# Minibinder substitutions against a YafO family toxin

The target is a YafO family toxin from a type II toxin-antitoxin system of Gammaproteobacteria, or possibly one domain of it. The binder is a 78-residue minibinder. All structures and binding effects described here are computed predictions, not experimental measurements.

Target sequence: MSDKVRIFAYKPFKDSLSPDVYDALKNKFREYKEKGVQPHDFGRDTTFDFPEKLRLSGLRHIYIKDKTSKRWNLKKFAFDKTSNTALIYSSNYFDDNCYLLIGLLDNAHHAYKNNLLYLLEMSDIADSFSNKNL

Starting binder: MSKFKVSKKAAKKVVKRSEKAAKKSGKKLSKITEYLEAALLANSKENVYLDPYDADIYFDPYTGEFYFYDSFGNRYRL

A model of the two together, with the target as the first chain:
Amino acid sequence: MSDKVRIFAYKPFKDSLSPDVYDALKNKFREYKEKGVQPHDFGRDTTFDFPEKLRLSGLRHIYIKDKTSKRWNLKKFAFDKTSNTALIYSSNYFDDNCYLLIGLLDNAHHAYKNNLLYLLEMSDIADSFSNKNL
Amino acid sequence: MSKFKVSKKAAKKVVKRSEKAAKKSGKKLSKITEYLEAALLANSKENVYLDPYDADIYFDPYTGEFYFYDSFGNRYRL
């Protein structure tokens, strides 16, 4: 795919990171979606399967390599690469080259147990963006 | 952080023109893309630093509005 990708931000997320960290993440994410080549520090990229509200919202996450990312160099497929940090984002239904960066999830291995209210709030943001007519 | 200057008069004119076109056509084209590219064109002679794909553009999920800040911290709704 050679189309340009546009990245939008949820401001509280961008403000939670230093400008350098945010810019690096944004540029890496843009390149990933534009070229389809998985960056070495991005792992599994998927939806949330449960509950139905999260699944239908279009909320997605990508695991980011962190200190818990042991043996990623031994894993053949990106889907097998998980960690305790995840980038939370959403696509847009009307323009699949537009994405919203929503947040980072700490303690991602136990997201449903420890972060359900946070994820439900993020799903509202994702639902709003995914259905926004651009 | 991306920084750019946009004339308030030029930006308002571009926003008004793009809103009118989007309302009439019903096209899938991104309204934000049209606004940013038109703002870049309108300010190219003023030596402003615009990159519509690198600009920090925010989404307010409560209002459904997109917005950005100039180098002076002024907020602009798209």

The site includes the target's strand from R6 to A9, a basic stretch with K11, K14, K26 and R30, and a largely hydrophobic surface around L100, I125, F129 and L134. Each design substitutes binder residues in the incumbent, the best design so far, and is compared with it.

## Design 1: S30Q and Y58V

Binder loop residue S30 touches target L134. Y58, in the third strand, lies against target A9, K11 and K14 and hydrogen-bonds to K14. The pair ranks far lower, with no reliable pose. Valine may be too short to cover the lysine side chains, though S30Q could also contribute.

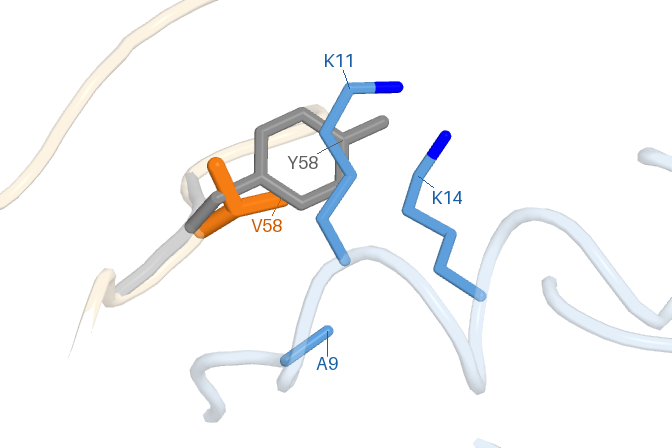
Y58V near target A9, K11 and K14, with the old side chain gray, the new one orange and target residues blue. These views use one predicted model apiece and draw its polar contacts as dashes; the discussion ignores those that don't recur across predictions.

## Design 2: I57K and F59M

Both positions pair their backbones with target A9. I57 also rests on target F8, while F59 nestles among target L100, S128, F129 and K132. The calculation strongly disfavors the change and cannot place the binder confidently. A charge beside target F8 and the loss of a rigid ring are both plausible costs.

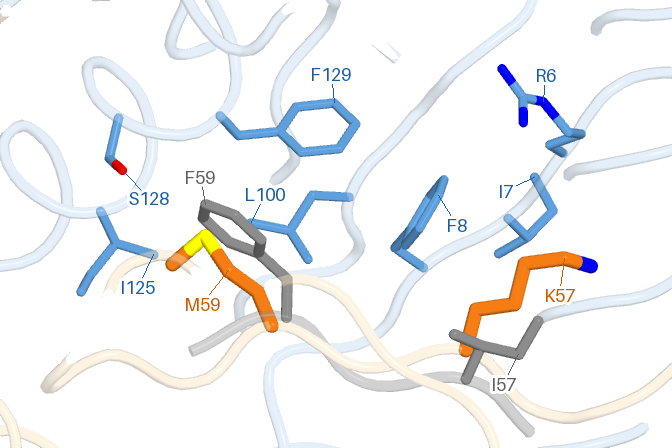
F59M and I57K near target F8, L100, I125, S128 and F129.

## Design 3: Y58T and F66V

Y58 covers target A9, K11 and K14, and F66, in the fourth strand, meets target F8, F129, K132 and L134. This design comes out far behind in the prediction, and its pose is uncertain. Exchanging two rings for short, branched side chains probably leaves too little surface buried.

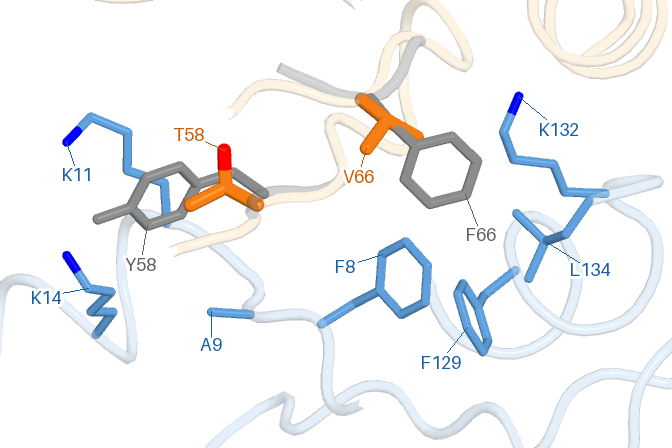
F66V and Y58T near target F8, K11, K14, F129 and L134.

## Design 4: S30D and I57F

These replace the side chains touching target L134 and F8, respectively. Predicted binding weakens, and no dependable pose emerges. Aspartate is a poor neighbor for leucine, but its effect cannot be separated from that of the new ring.

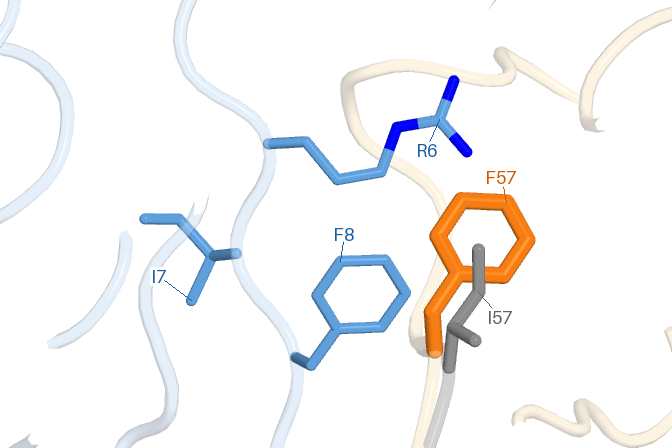
I57F beside target R6, I7 and F8.

## Design 5: D56W and F59Y

Loop residue D56 forms salt bridges with target K14 and K26, although it lies near the like-charged target D23. F59 occupies the patch around target L100. The variant ranks much lower and lacks a trustworthy pose. Tryptophan cannot make those salt bridges, and tyrosine may push a hydroxyl into nonpolar surroundings.

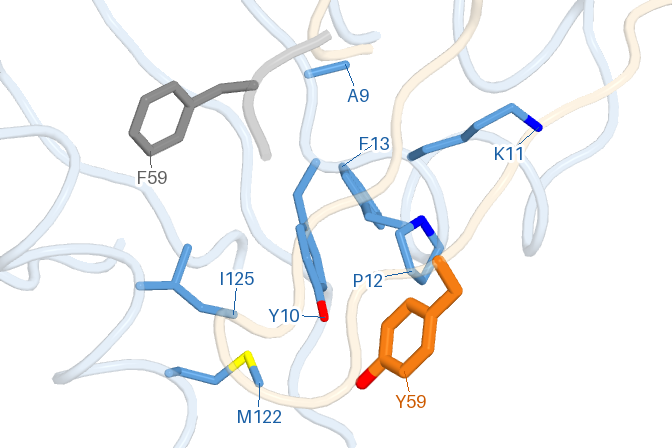
F59Y, overlaid on the incumbent's pose, near target A9, Y10, F13, M122 and I125.

## Design 6: Y53P and Y58F

Y53, in a loop, leans on target K4 and R6, and Y58 hydrogen-bonds to target K14. The ranking is essentially unchanged, so the incumbent stays. P53 touches target R30 and hydrogen-bonds to it through the backbone. F58 loses the hydrogen bond but still covers target A9, K11 and K14, suggesting that the ring matters more than the hydroxyl.

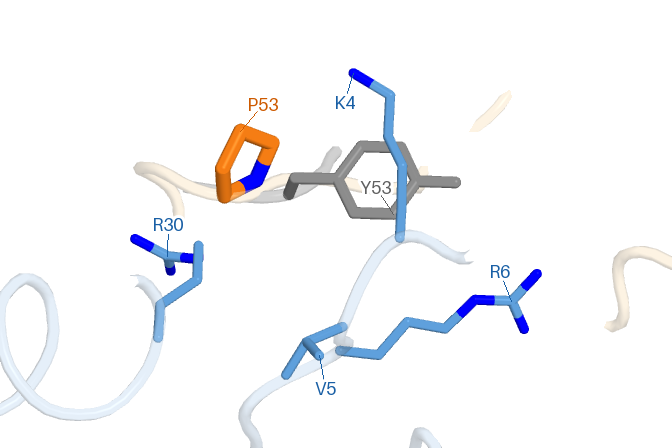
Y53P near target K4, V5, R6 and R30.

## Design 7: N47F and I57V

N47, in the second strand, has no lasting target contact, while I57 touches target F8 and pairs with A9. The calculation favors this design, which becomes the incumbent. V57 retains both interactions and F47 stays off the interface. Y53 gains contact with target V5 and a hydrogen bond to target E34, so the benefit may be indirect.

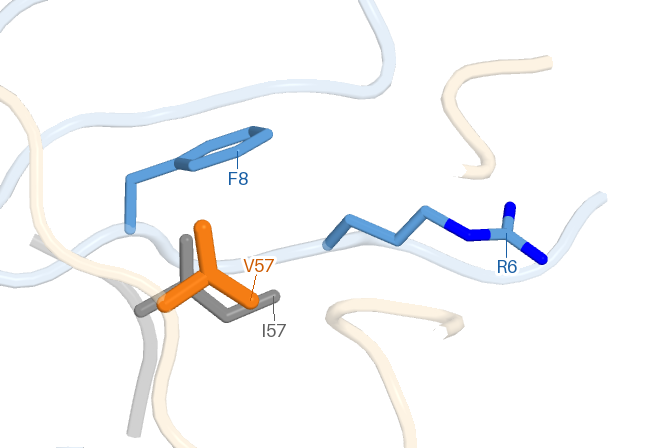
I57V beside target R6 and F8.

## Design 8: K12E and V57Y

K12 sits in the binder's first helix, clear of the target, and V57 rests on target F8. The pair comes out behind in the prediction and is dropped. Y57 keeps valine's contacts and E12 makes none. Binder D51 even gains a salt bridge with target K4, so the contacts leave the decline unexplained.

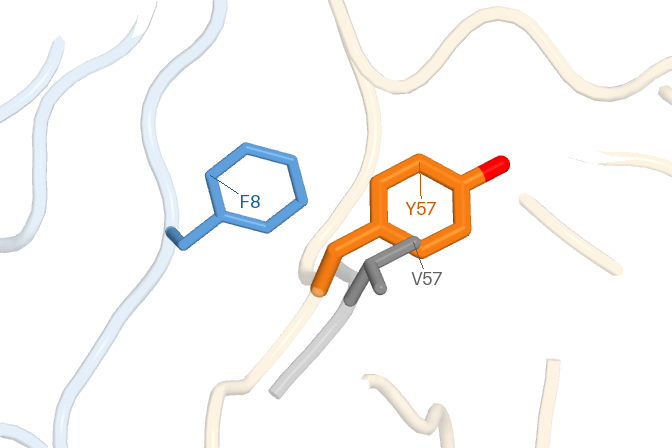
V57Y against target F8.

## Design 9: M1Q and Y53G

The binder's terminal M1 grazes target D95. Y53 spans target K4, V5, R6 and R30 and hydrogen-bonds to E34. These substitutions are predicted to weaken binding. Q1 only brushes target L134, and G53 scarcely reaches target R30. Losing tyrosine's broad contact is a likely cost, though it is not isolated.

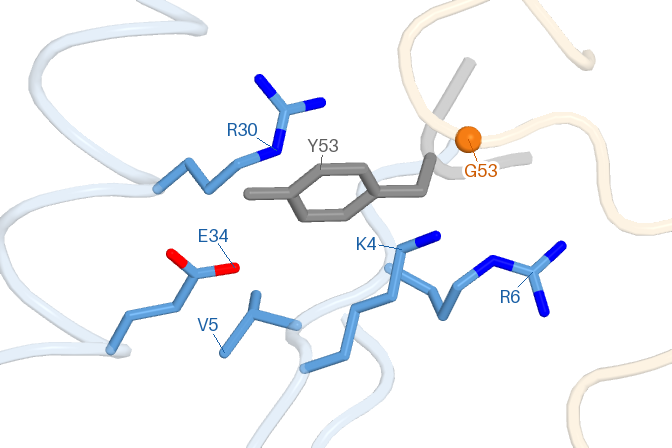
Y53G near target K4, V5, R6, R30 and E34.

## Design 10: A10F, K12E and V57Y

Binder A10 and K12, both in the first helix, make no steady target contact, while V57 touches target F8. The design ranks higher, and all three substitutions are carried forward. Y57 keeps the same contacts. M1 now lies against target F8 and C98, with a backbone hydrogen bond to target D95.

Only A10F distinguishes this from design 8, so it accounts for the difference between them. Since F10 stays off the target, it may act by altering the binder's own packing and repositioning its N-terminus.

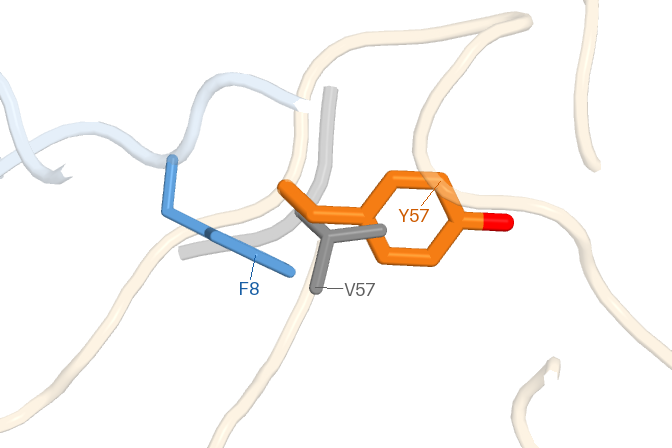
V57Y alongside target F8.

## Design 11: S44D and T63D

Both loop residues lack a persistent target contact. The pair is predicted to strengthen binding and joins the incumbent. Neither aspartate engages the target, but binder E65 gains a salt bridge with target K132. Extra negative charge may suit this lysine-rich site.

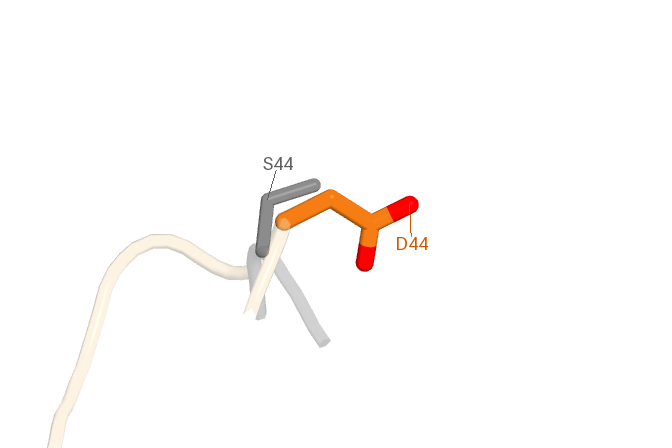
S44D, with no target residue close enough to be drawn.

## Design 12: Y58F, F59H and Y62R

Y58 covers target K11 and K14, F59 sits against target L100 and F129, and Y62 just reaches target Y10. The design falls far behind in the prediction, without a credible pose. Y58F was tolerated in design 6, so polar histidine in the hydrophobic patch or arginine near a basic surface is a likelier cause.

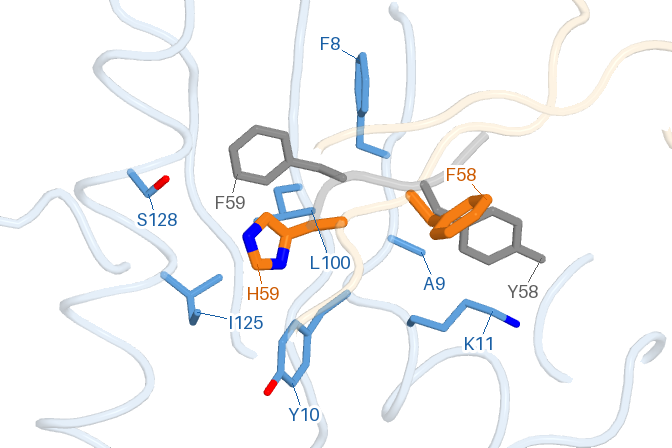
F59H and Y58F near target F8, A9, K11, L100 and I125.

## Design 13: Y53F and Y58K

Y53 hydrogen-bonds to target E34, and Y58 to target K14. The calculation heavily disfavors the pair and leaves its pose unresolved. Phenylalanine gives up a hydroxyl, but the larger cost is probably lysine replacing a ring between target K11 and K14, where it would be repelled.

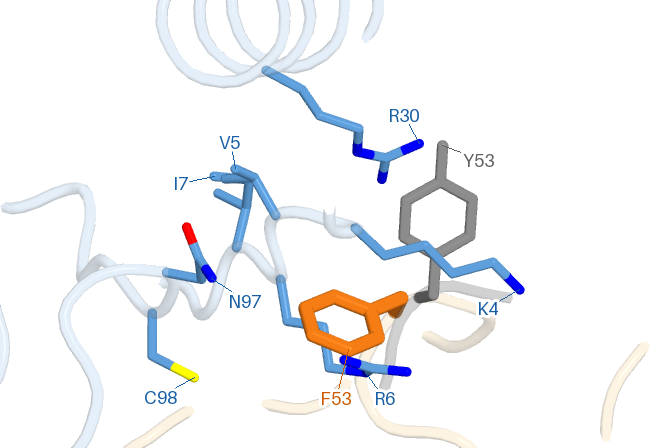
Y53F, overlaid on the incumbent's pose, near target K4, V5, R6 and R30.

## Design 14: M1Y, Y53G and F59I

M1 now touches target R6, F8, C98 and L134. Y53 lies across target K4 to R6, and F59 contacts target L100 and F129. Predicted binding is much weaker, with no convincing pose. Three contact regions change together, so none can be singled out.

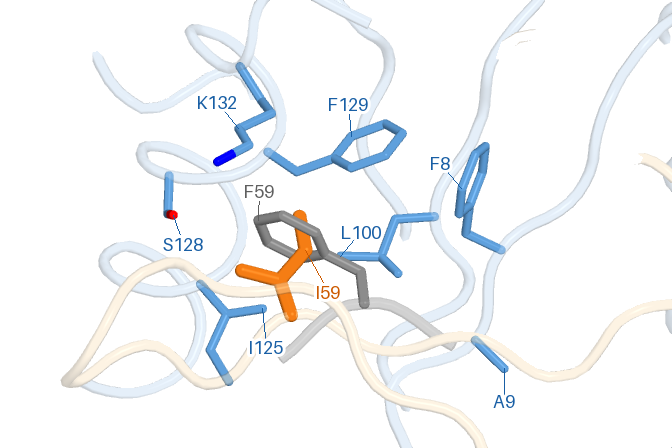
F59I among target F8, L100, I125, F129 and K132.

## Design 15: M1Q and Y57I

M1 and Y57 both touch target F8, and M1 also reaches target R6, C98 and L134. The design ranks lower. I57 preserves tyrosine's contacts, but Q1 makes only a backbone hydrogen bond with target L134. Binder E65 loses its salt bridge, and binder K3 approaches the like-charged target R6. Losing methionine's nonpolar contacts plausibly contributes.

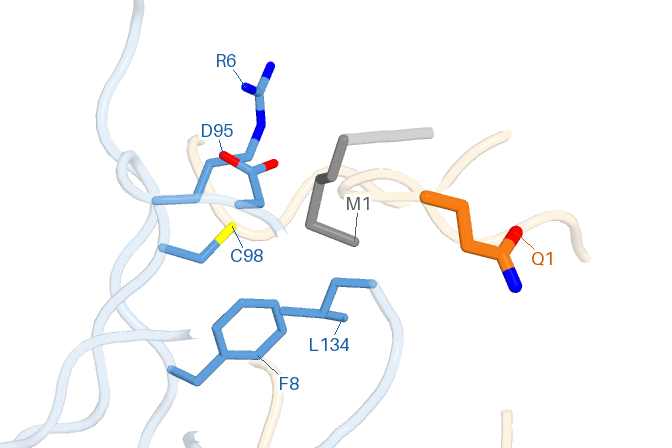
M1Q near target R6, F8, D95, C98 and L134.

## Design 16: Y53R and F59L

Y53 rests on target K4, R6 and R30, and F59 on target L100 and F129. The pair is strongly disfavored by the calculation, and the binder cannot be placed reliably. Arginine would face positive charges, while leucine may not fill the space the ring occupies.

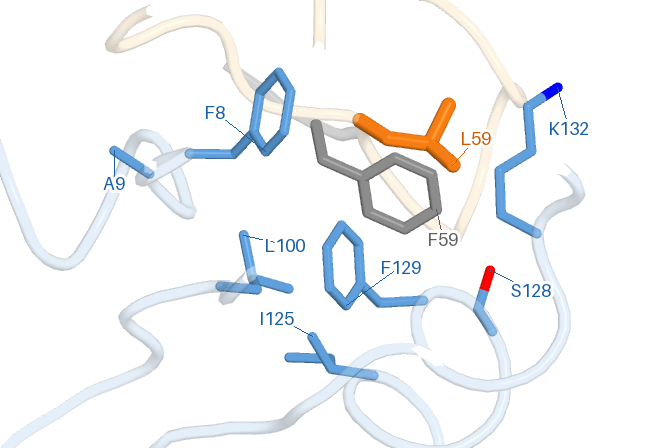
F59L, overlaid on the incumbent's pose, among target F8, L100, I125 and F129.

## The final design

Design 11 is the best overall, carrying A10F, K12E, S44D, N47F, I57Y and T63D relative to the start. It ranks far higher than the starting binder, and its interface is predicted with confidence.

Final binder: MSKFKVSKKFAEKVVKRSEKAAKKSGKKLSKITEYLEAALLANDKEFVYLDPYDADYYFDPYDGEFYFYDSFGNRYRL

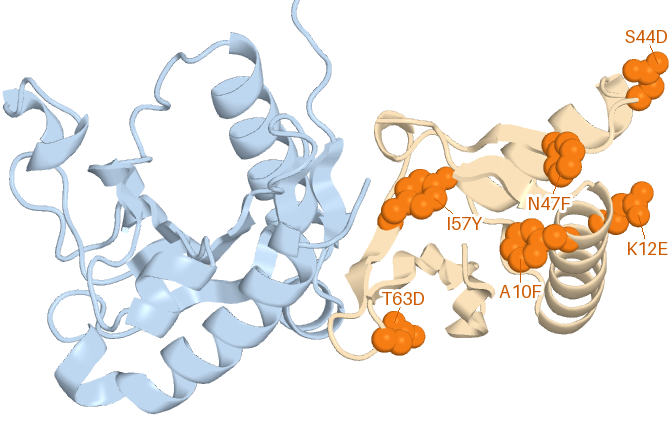
The final complex, with the target pale blue, the binder pale orange and side chains that differ from the start as orange spheres.

## What the predictions favor

The modelled interface centers on binder positions 57 and 59 pairing their backbones with target A9. The predictions favor phenylalanine at 59, against target L100 and F129. Every design replacing it ranks far lower, although each carries other substitutions too. Position 58 appears to need an aromatic ring over target K11 and K14, while 57 accepts valine, isoleucine or tyrosine against target F8, depending on context.

Around this core, the favored designs keep binder F66 and M1 against target F8 and L134, Y53 along target K4 to R6, and acidic D56 and E65 opposite target lysines. Substitutions away from the interface, notably A10F, can also help in the prediction.

The calculations argue against shrinking the rings at 58, 59 and 66, putting polar side chains into the hydrophobic contacts, and adding positive charge opposite the target's lysines and arginines.